The target is a hemerythrin HHE cation-binding protein from Moritella yayanosii, and the sequence used here may represent a single domain of it.

Target sequence: MDTIPSFMTAQHRHCDDSFIATESAVSASNWIQADSQWSIFTTDLDSHLQQEETILFPAFEQATGMTMGPTQVMRTEHAQMRQLIAEMTQALSAQNKDQFLGLSETLMILMQQHNMKEEQMLYPMTQTHLPDAAAVLEQVKAY

The starting design is a 65-residue minibinder: QKRTRKEARFRRLAVRKLLLKAFTELVKEFKKKGSKKDLFEFAFSENFTIILIFYLIFRKRRRRQ

Backbone model:
């Protein structure tokens, strides 16, 4: 049975895989594969971030009363990710390998520290503090 | 500069290992100072993020020596 930590963490690993595939394709100047994998990555990541912002973070905030704490930090980092992804999308469109790979280092570090905080702290906290975590997870999955 | 899937995956594992080590050390230090303030609030502060990023940068530089 899925829990909030197990389900959301699996989505993180899935996004890592398409990101890795994009980096490898760009490094090899395989622009068709790079475009394909980047589209998968951006679609899956956007869906993941919207599930958090629309369903998971509000549920956490209501259950804990923490409205200016962890979820605000996460939303700020989501905005940073979106901005960086927009720049990387432009670099990919221009087939600018050095620019894309440089930005990808920054995005990778941002994502790994962001994901680690969610996986180690936020997701377990949400699971234990929600009155009905299973119901919230079903809402996340339906989104 | 060549980035195979294997190398890109290795970099993520290495970064994550350093992040978990830094996280563990910061949690230990936080618990020693006192439990009055919420560990959760500290872990999601801008200061915590800055410390994690400096830790990553510092570890990279030491490896190049």
């Amino acid at each position: 049975m899925d829990t909030i930590p197990s389900f959301m963490t699996a989505q993180h690993r899935h996004c890592d895989d398409s990101f890795i595939a994009t980096e490898s394709a760009v490094s090899a100047s395989n622009w068709i594969q790079a475009d394909s994998q980047w589209s998968i990555f951006t679609t899956d990541l956007d869906s993941h971030l919207q599930q958090e912002e629309t369903i998971l973070f509000p549920a956490f905030e209501q259950a804990t009363g923490m409205t200016m704490g962890p979820t605000q930090v996460m939303r700020t980092e989501h905005a940073q990710m979106r901005q960086l992804i927009a720049e990387m999308t432009q670099a990919l469109s221009a087939q600018n390998k050095d620019q894309f790979l440089g930005l990808s280092e920054t995005l990778m570090i941002l994502m790994q520290q962001h994901n680690m905080k969610e996986e180690q702290m936020l997701y377990p906290m949400t699971q234990t503090h929600l009155p009905d975590a299973a119901a919230v997870l079903e809402q996340v999955k339906a989104y | 500069q060549k980035r195979t899937r294997k190398e890109a995956r290795f970099r993520r594992l290495a970064v994550r290992k350093l992040l978990l080590k830094a996280f563990t050390e910061l949690v230990k230090e936080f618990k020693k100072k006192g439990s009055k303030k919420d560990l959760f609030e500290f872990a999601f502060s801008e200061n915590f993020t800055i410390i994690l990023i400096f830790y990553l940068i510092f570890r990279k530089r030491r490896r190049r020596q």

The site is almost entirely helical. One side holds target Asp16, Phe19, Ile20, Glu23, Glu105 and Met108, and the surface continues past Gln112, Gln113, Met116 and Lys117 to Met121, Leu122, Met125 and Pro70. The binder lays its first helix along this surface, with further contacts from its second and third helices and the loop between them. All structures here are computed, and every statement about binding rests on a prediction, not a measurement. Each variant is made from, and compared with, the reference: the best design so far, initially the starting one.

Arg11Tyr/Arg12Asn/Leu20Ala appears strongly detrimental to predicted binding. In the reference, binder Arg11 and Arg12 form salt bridges with target Glu105 and Glu23. Arg12 also lies against target Phe19, Ile20 and Met108, while binder Leu20 meets Met116 and Gln120. The variant gives up charge and bulk together along the first helix, but it cannot be placed reliably on the target, and no one mutation can be blamed.

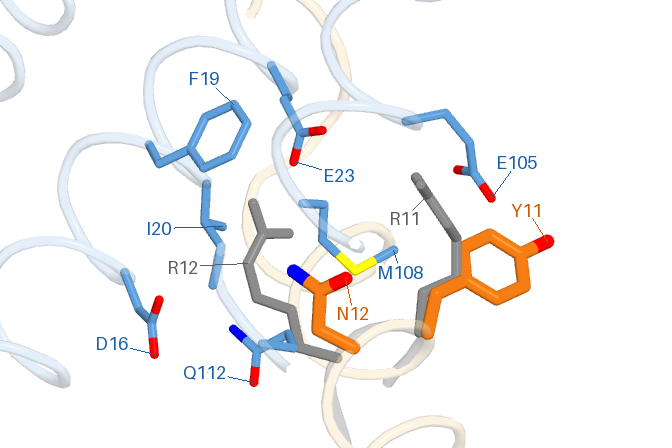
Arg12Asn and Arg11Tyr overlaid on the reference pose near target Ile20, Glu23 and Glu105, with old side chains gray, new ones orange and target residues blue. Each close-up shows one of several predicted models, with close polar atoms joined by dashes; the text counts only contacts that most of the models share.

Once Arg11Ala/Arg16Ser/Ala43Leu is introduced, the binder is predicted to bind far more weakly. Binder Arg11 and Arg16 had paired with target Glu105 and Glu119, and Ala43 had only grazed target Lys117 and Met121. The binding geometry is again uncertain, so lost salt bridges and crowding by the leucine both remain possible causes.

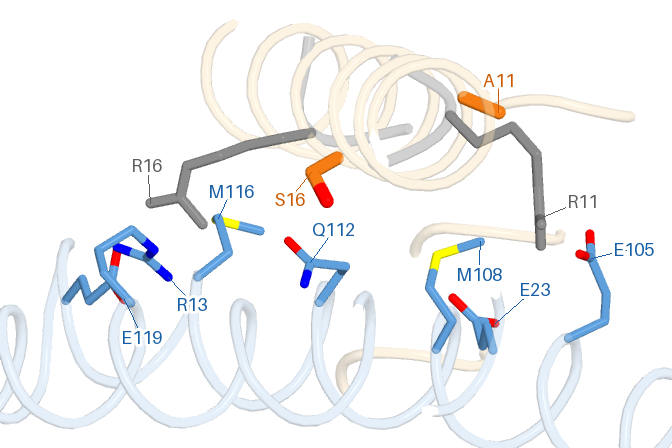
Arg16Ser and Arg11Ala overlaid on the reference pose, with target Arg13, Glu105 and Glu119.

As long as Lys2Gln is the only change, the binder is expected to track the reference closely. This residue in the binder's opening loop trades a faint contact with target Ser27 for packing against Ala28. Its charge seems to matter little at this edge of the site.

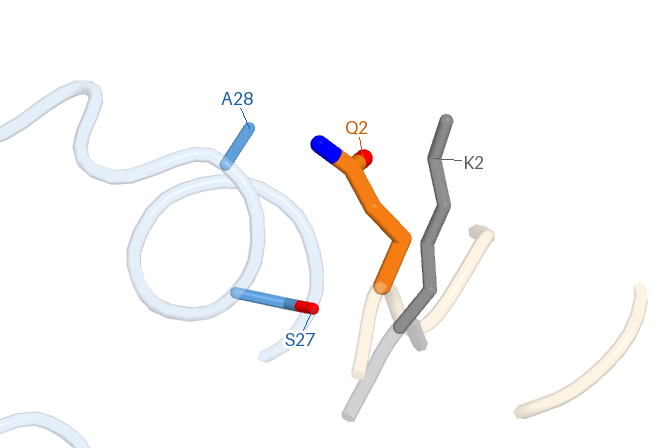
Lys2Gln beside target Ser27 and Ala28.

Arg12Gln/Arg16Glu/Leu20Ile appears very harmful to modelled binding. No dependable pose emerges to show what replaces the old contacts. Glutamine cannot keep the salt bridge from binder position 12 to target Glu23, and glutamate at 16 could be repelled by its former partner, target Glu119. The branched isoleucine may also fit differently against target Met116.

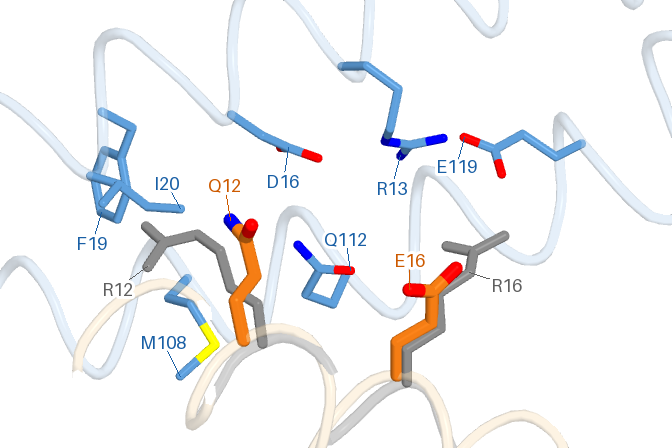
Arg12Gln and Arg16Glu with target Arg13, Asp16, Ile20 and Glu119.

With Val15Thr, the design becomes a weaker binder in the prediction. Binder Val15, in the first helix, rests on target Met108 and Gln112, whereas threonine keeps only Met108. Nearby, binder Arg12 shifts its salt bridge from target Glu23 to Asp16. Threonine is close to valine in shape, which suggests that a hydroxyl is a poor substitute for a methyl group here.

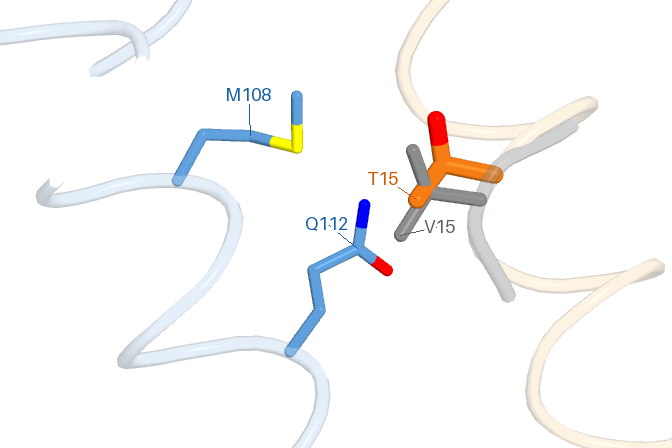
Val15Thr with target Met108 and Gln112.

Carrying Ala8Arg, the binder is expected to underperform the reference. The small alanine in the first helix sits against target Ile20, while arginine reaches instead to Glu23 and Ser24 without forming a salt bridge. Binder Arg3 and Arg12 already pair with that glutamate in the reference, so another long cation may have little to gain.

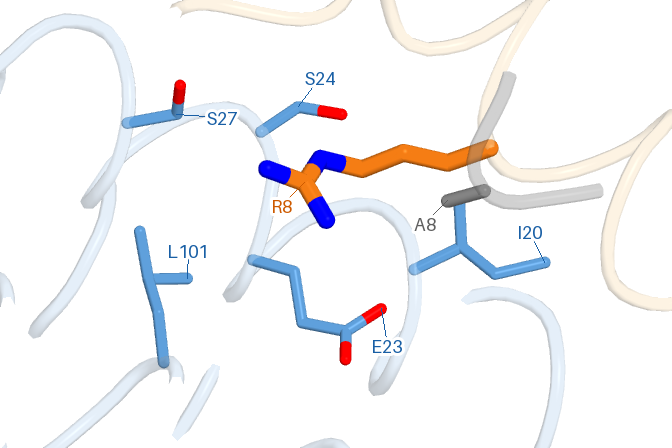
Ala8Arg with target Ile20, Glu23 and Ser24.

Arg12Met appears beneficial to predicted binding. Methionine gives up the salt bridge to target Glu23, but keeps the packing on Phe19, Ile20 and Met108 and extends it to Asp16 and Gln112. A flexible, uncharged chain probably covers this largely nonpolar patch without the cost of stripping water from a charged group. This variant becomes the reference.

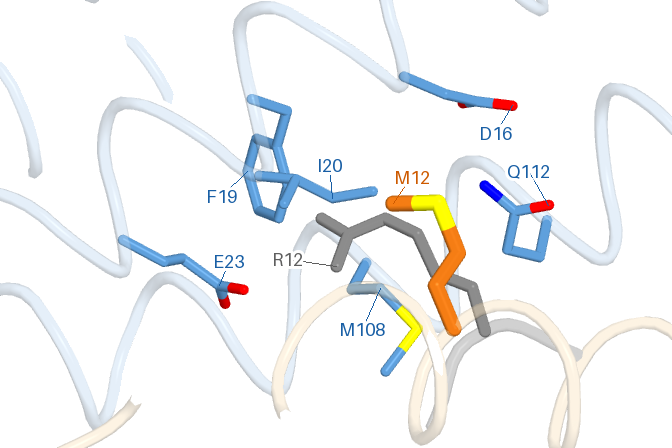
Arg12Met with target Asp16, Phe19, Ile20, Glu23, Met108 and Gln112.

Once Phe40Ile/Ala43Val/Ile53Arg is added, the design is computed to be a tighter binder. In the binder's second helix, Phe40 had lain on target Met121 and Met125, and isoleucine now lies on Pro70 and Met125. Valine at 43 keeps alanine's contact with target Met121 and adds Lys117. In the third helix, Arg53 just brushes target Ile109 and Gln113, where isoleucine had no lasting contact. Binder Phe23 also gains target Lys117, and Thr49 gains a backbone hydrogen bond with target Gln113. A closer fit around Lys117 is a plausible cause, though the credit cannot be divided. All three mutations pass into the new reference.

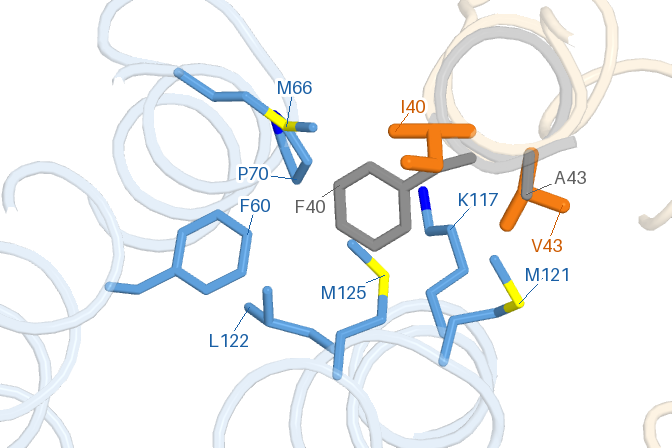
Phe40Ile and Ala43Val with target Pro70, Lys117, Met121 and Met125.

With Met12His/Leu20Lys/Arg53Leu included, predicted binding stays level with the reference, which is retained. Of methionine's packing partners on the target, histidine keeps only Ile20, but it makes a backbone hydrogen bond with Gln112. Binder Lys20 holds target Met116 and loses Gln120, and Leu53 is as marginal as the arginine was. New contacts, including binder Leu56 against target Ile109, may offset the lost packing.

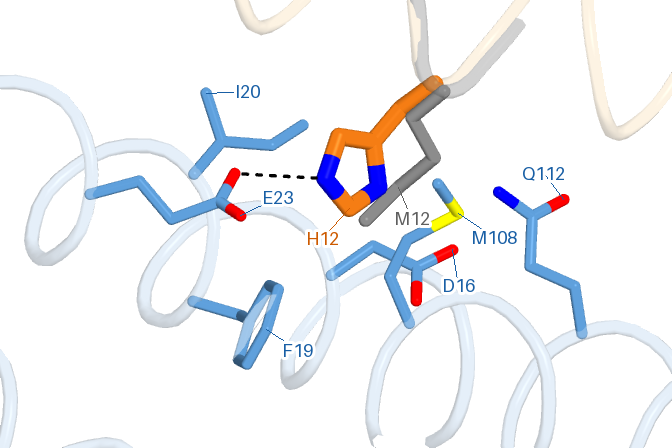
Met12His with target Phe19, Ile20, Met108 and Gln112.

Arg9Lys/Phe23Val/Leu52Phe appears detrimental to computed binding. Binder positions 9 and 52 keep their contacts with target Ile20 and Gln113, respectively. The larger change is in the first helix at 23, where phenylalanine spans target Met116, Lys117, Gln120 and Met121 and valine reaches only Gln120. Loss of the broad aromatic ring is the likeliest explanation, although it is not tested alone.

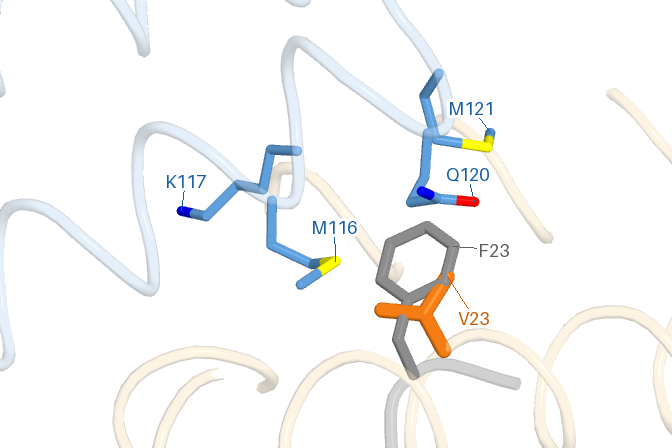
Phe23Val with target Met116, Lys117, Gln120 and Met121.

After Leu19Gly, the binder is predicted to be neither tighter nor weaker. The leucine had rested on target Gln112 and Gln113, and glycine merely skims Met116. Removing a whole side chain from a helix is often costly, but a leucine lying on polar residues may have contributed little. Binder Val15 also picks up target Ile109.

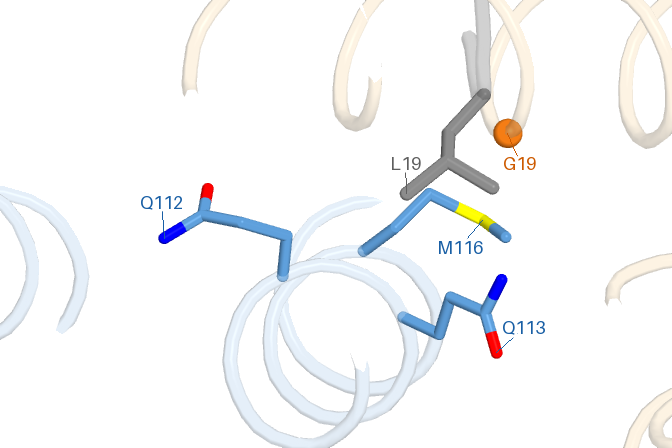
Leu19Gly with target Gln112, Gln113 and Met116.

As long as Arg5Ile/Arg9Phe/Phe44His is present, the binder is expected to fall far behind the reference. Binder position 5 exchanges packing on target Ala21 for a backbone hydrogen bond with Ser24, and position 9 stays on target Ile20. Binder Phe44, in the loop after the second helix, had nestled among target Pro70, Met74, Lys117, Met121 and Leu122. Histidine keeps Pro70 and Met74 and adds Val73, but loses the rest. A smaller, polar ring probably suits this hydrophobic cluster poorly, though removing the arginines may also count.

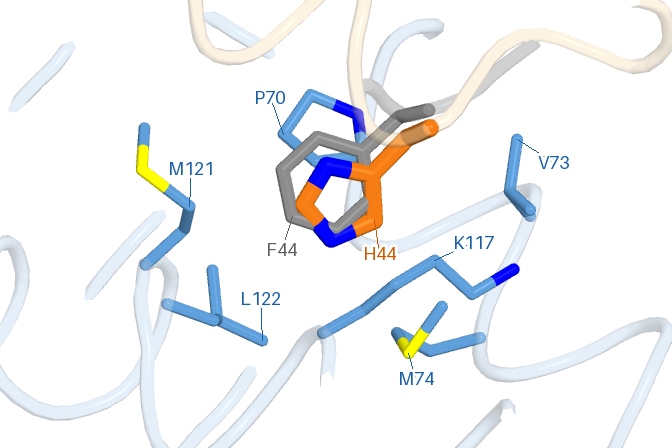
Phe44His with target Pro70, Val73, Met74, Lys117, Met121 and Leu122.

Leu20Lys, now on its own, appears inconsequential for predicted binding. As before, lysine keeps target Met116 and lets go of Gln120. Its hydrocarbon stem can presumably stand in for leucine while the charged tip stays in water.

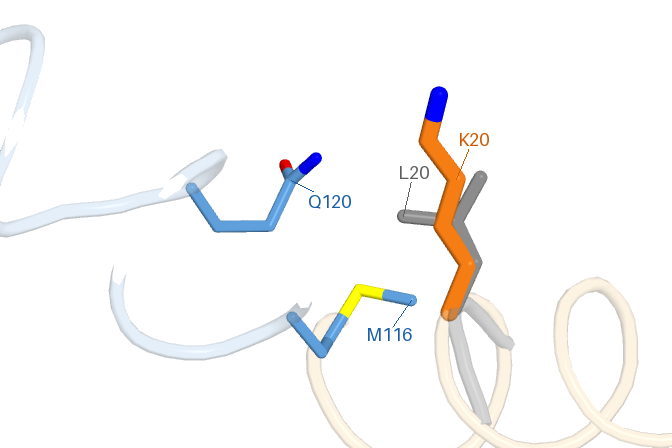
Leu20Lys with target Met116 and Gln120.

Once Arg5Asn/Met12Ala/Leu56Ile is introduced, modelled binding becomes much weaker. Alanine at binder position 12 reaches only target Ile20, and binder Arg16 loses the salt bridge it makes with target Asp16 in the current reference. Asn5 loosens the contact with target Ala21, and Ile56 loses a slight one with target Ile109. Histidine at 12 also packed only on Ile20, but offered bulk and a hydrogen bond that this variant lacks. That may explain the difference, although this variant also shares the loss of Arg5 with another large predicted decline.

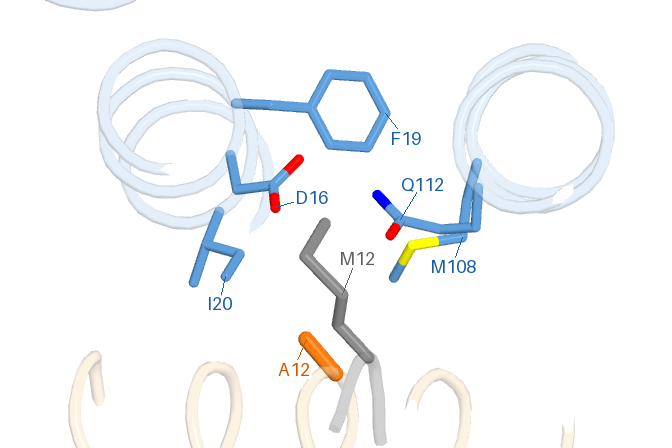
Met12Ala with target Asp16, Phe19, Ile20, Met108 and Gln112.

With Glu46Asp, the binder is expected to keep pace with the reference. Neither residue at this third-helix position makes lasting contact with the target, and the charge is unchanged.

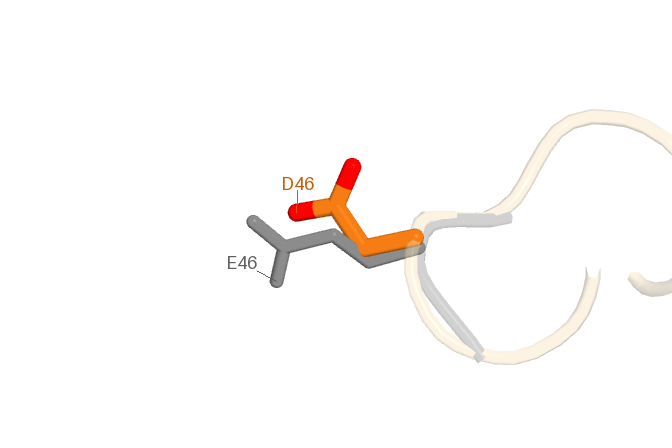
Glu46Asp, with no target residue close enough to be drawn.

Arg16Lys appears neutral for predicted binding. Lysine preserves the salt bridge to target Asp16 and, like arginine, sits close to the positive target Arg13. Packing replaces the hydrogen bond to target Gln112, suggesting that the charge matters more than arginine's particular geometry.

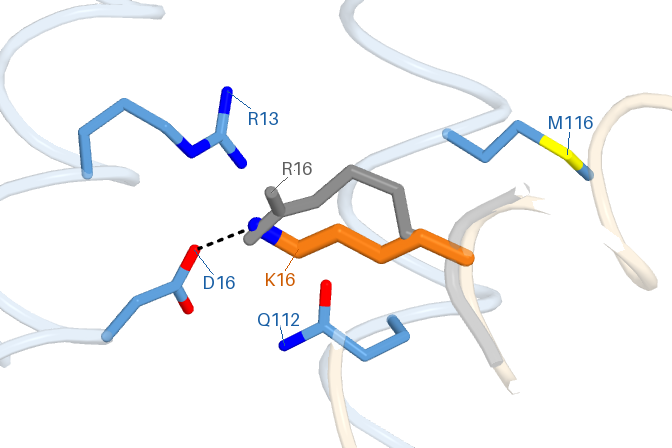
Arg16Lys with target Arg13, Asp16 and Gln112.

Once Val43Glu is introduced, the design is computed to be a weaker binder. Glutamate might seem a natural partner for target Lys117, yet it forms no salt bridge and keeps only valine's contact with Met121. Binder Leu39 loses target Met121, Phe23 loses Lys117, and Thr49 loses its hydrogen bond with Gln113. The position seems to use the hydrocarbon stem of Lys117, and a carboxylate probably disturbs that packing.

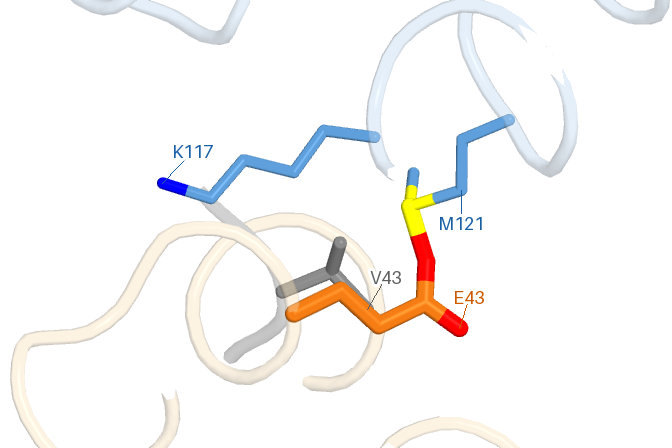
Val43Glu with target Lys117 and Met121.

Carrying Gln1Asp, the binder is predicted to match the reference. A glancing contact with target Ser27 becomes a backbone hydrogen bond, which seems to be worth little at the exposed end of the chain.

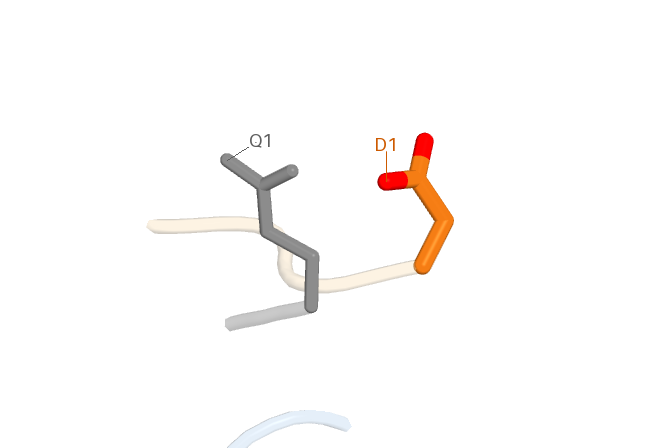
Gln1Asp, shown without any target residues.

Arg3His appears to make little difference to predicted binding. This binder loop residue loses its salt bridge with target Glu23, and its backbone hydrogen bond moves from target Ser27 to Ser24. As at position 12, pairing with Glu23 looks dispensable.

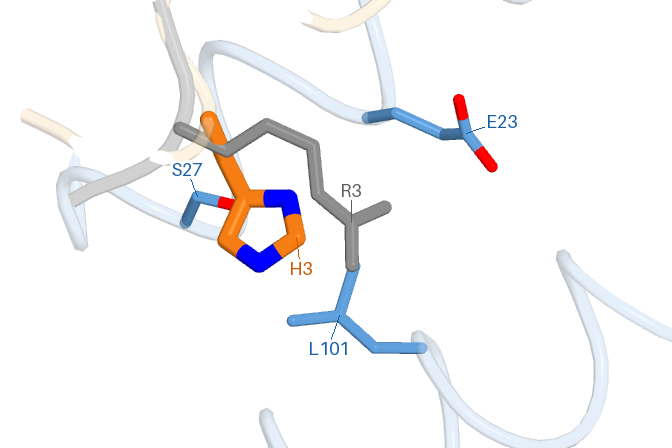
Arg3His with target Glu23, Ser27 and Leu101.

The best design overall carries Arg12Met/Phe40Ile/Ala43Val/Ile53Arg. It is predicted to bind far better than the starting design, and its interface is modelled with confidence.

Final sequence: QKRTRKEARFRMLAVRKLLLKAFTELVKEFKKKGSKKDLIEFVFSENFTIILRFYLIFRKRRRRQ

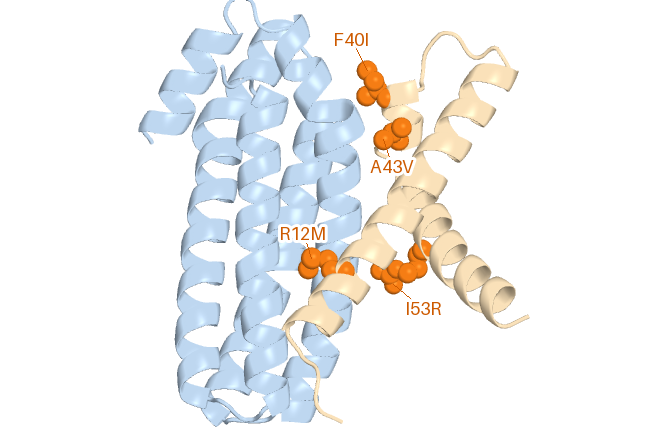
The final complex, with the target pale blue, the binder pale orange and the side chains that differ from the start as orange spheres.

For this target, the predictions favor nonpolar packing in two regions. Around target Phe19, Ile20 and Met108, they prefer methionine to arginine at binder position 12, with histidine tolerated in one combination, and they prefer valine to threonine at 15 and alanine to arginine at 8. Around target Pro70, Lys117 and Met121, they favor compact hydrophobic residues such as Ile40 and Val43, alongside the aromatic rings of Phe23 and Phe44. Most of the evidence for this second region comes from combined mutations.

The predictions also support keeping a positive charge at binder position 16, near target Asp16, and more tentatively Arg11 opposite target Glu105 and Arg5 beside target Ala21. Binder positions 1 to 3, 19, 20 and 46 tolerate the single changes tried. What they disfavor is a polar or charged group at 8, 15 or 43, and combinations that strip arginines from the first helix while cutting back the side chains at 12, 16, 23 or 44.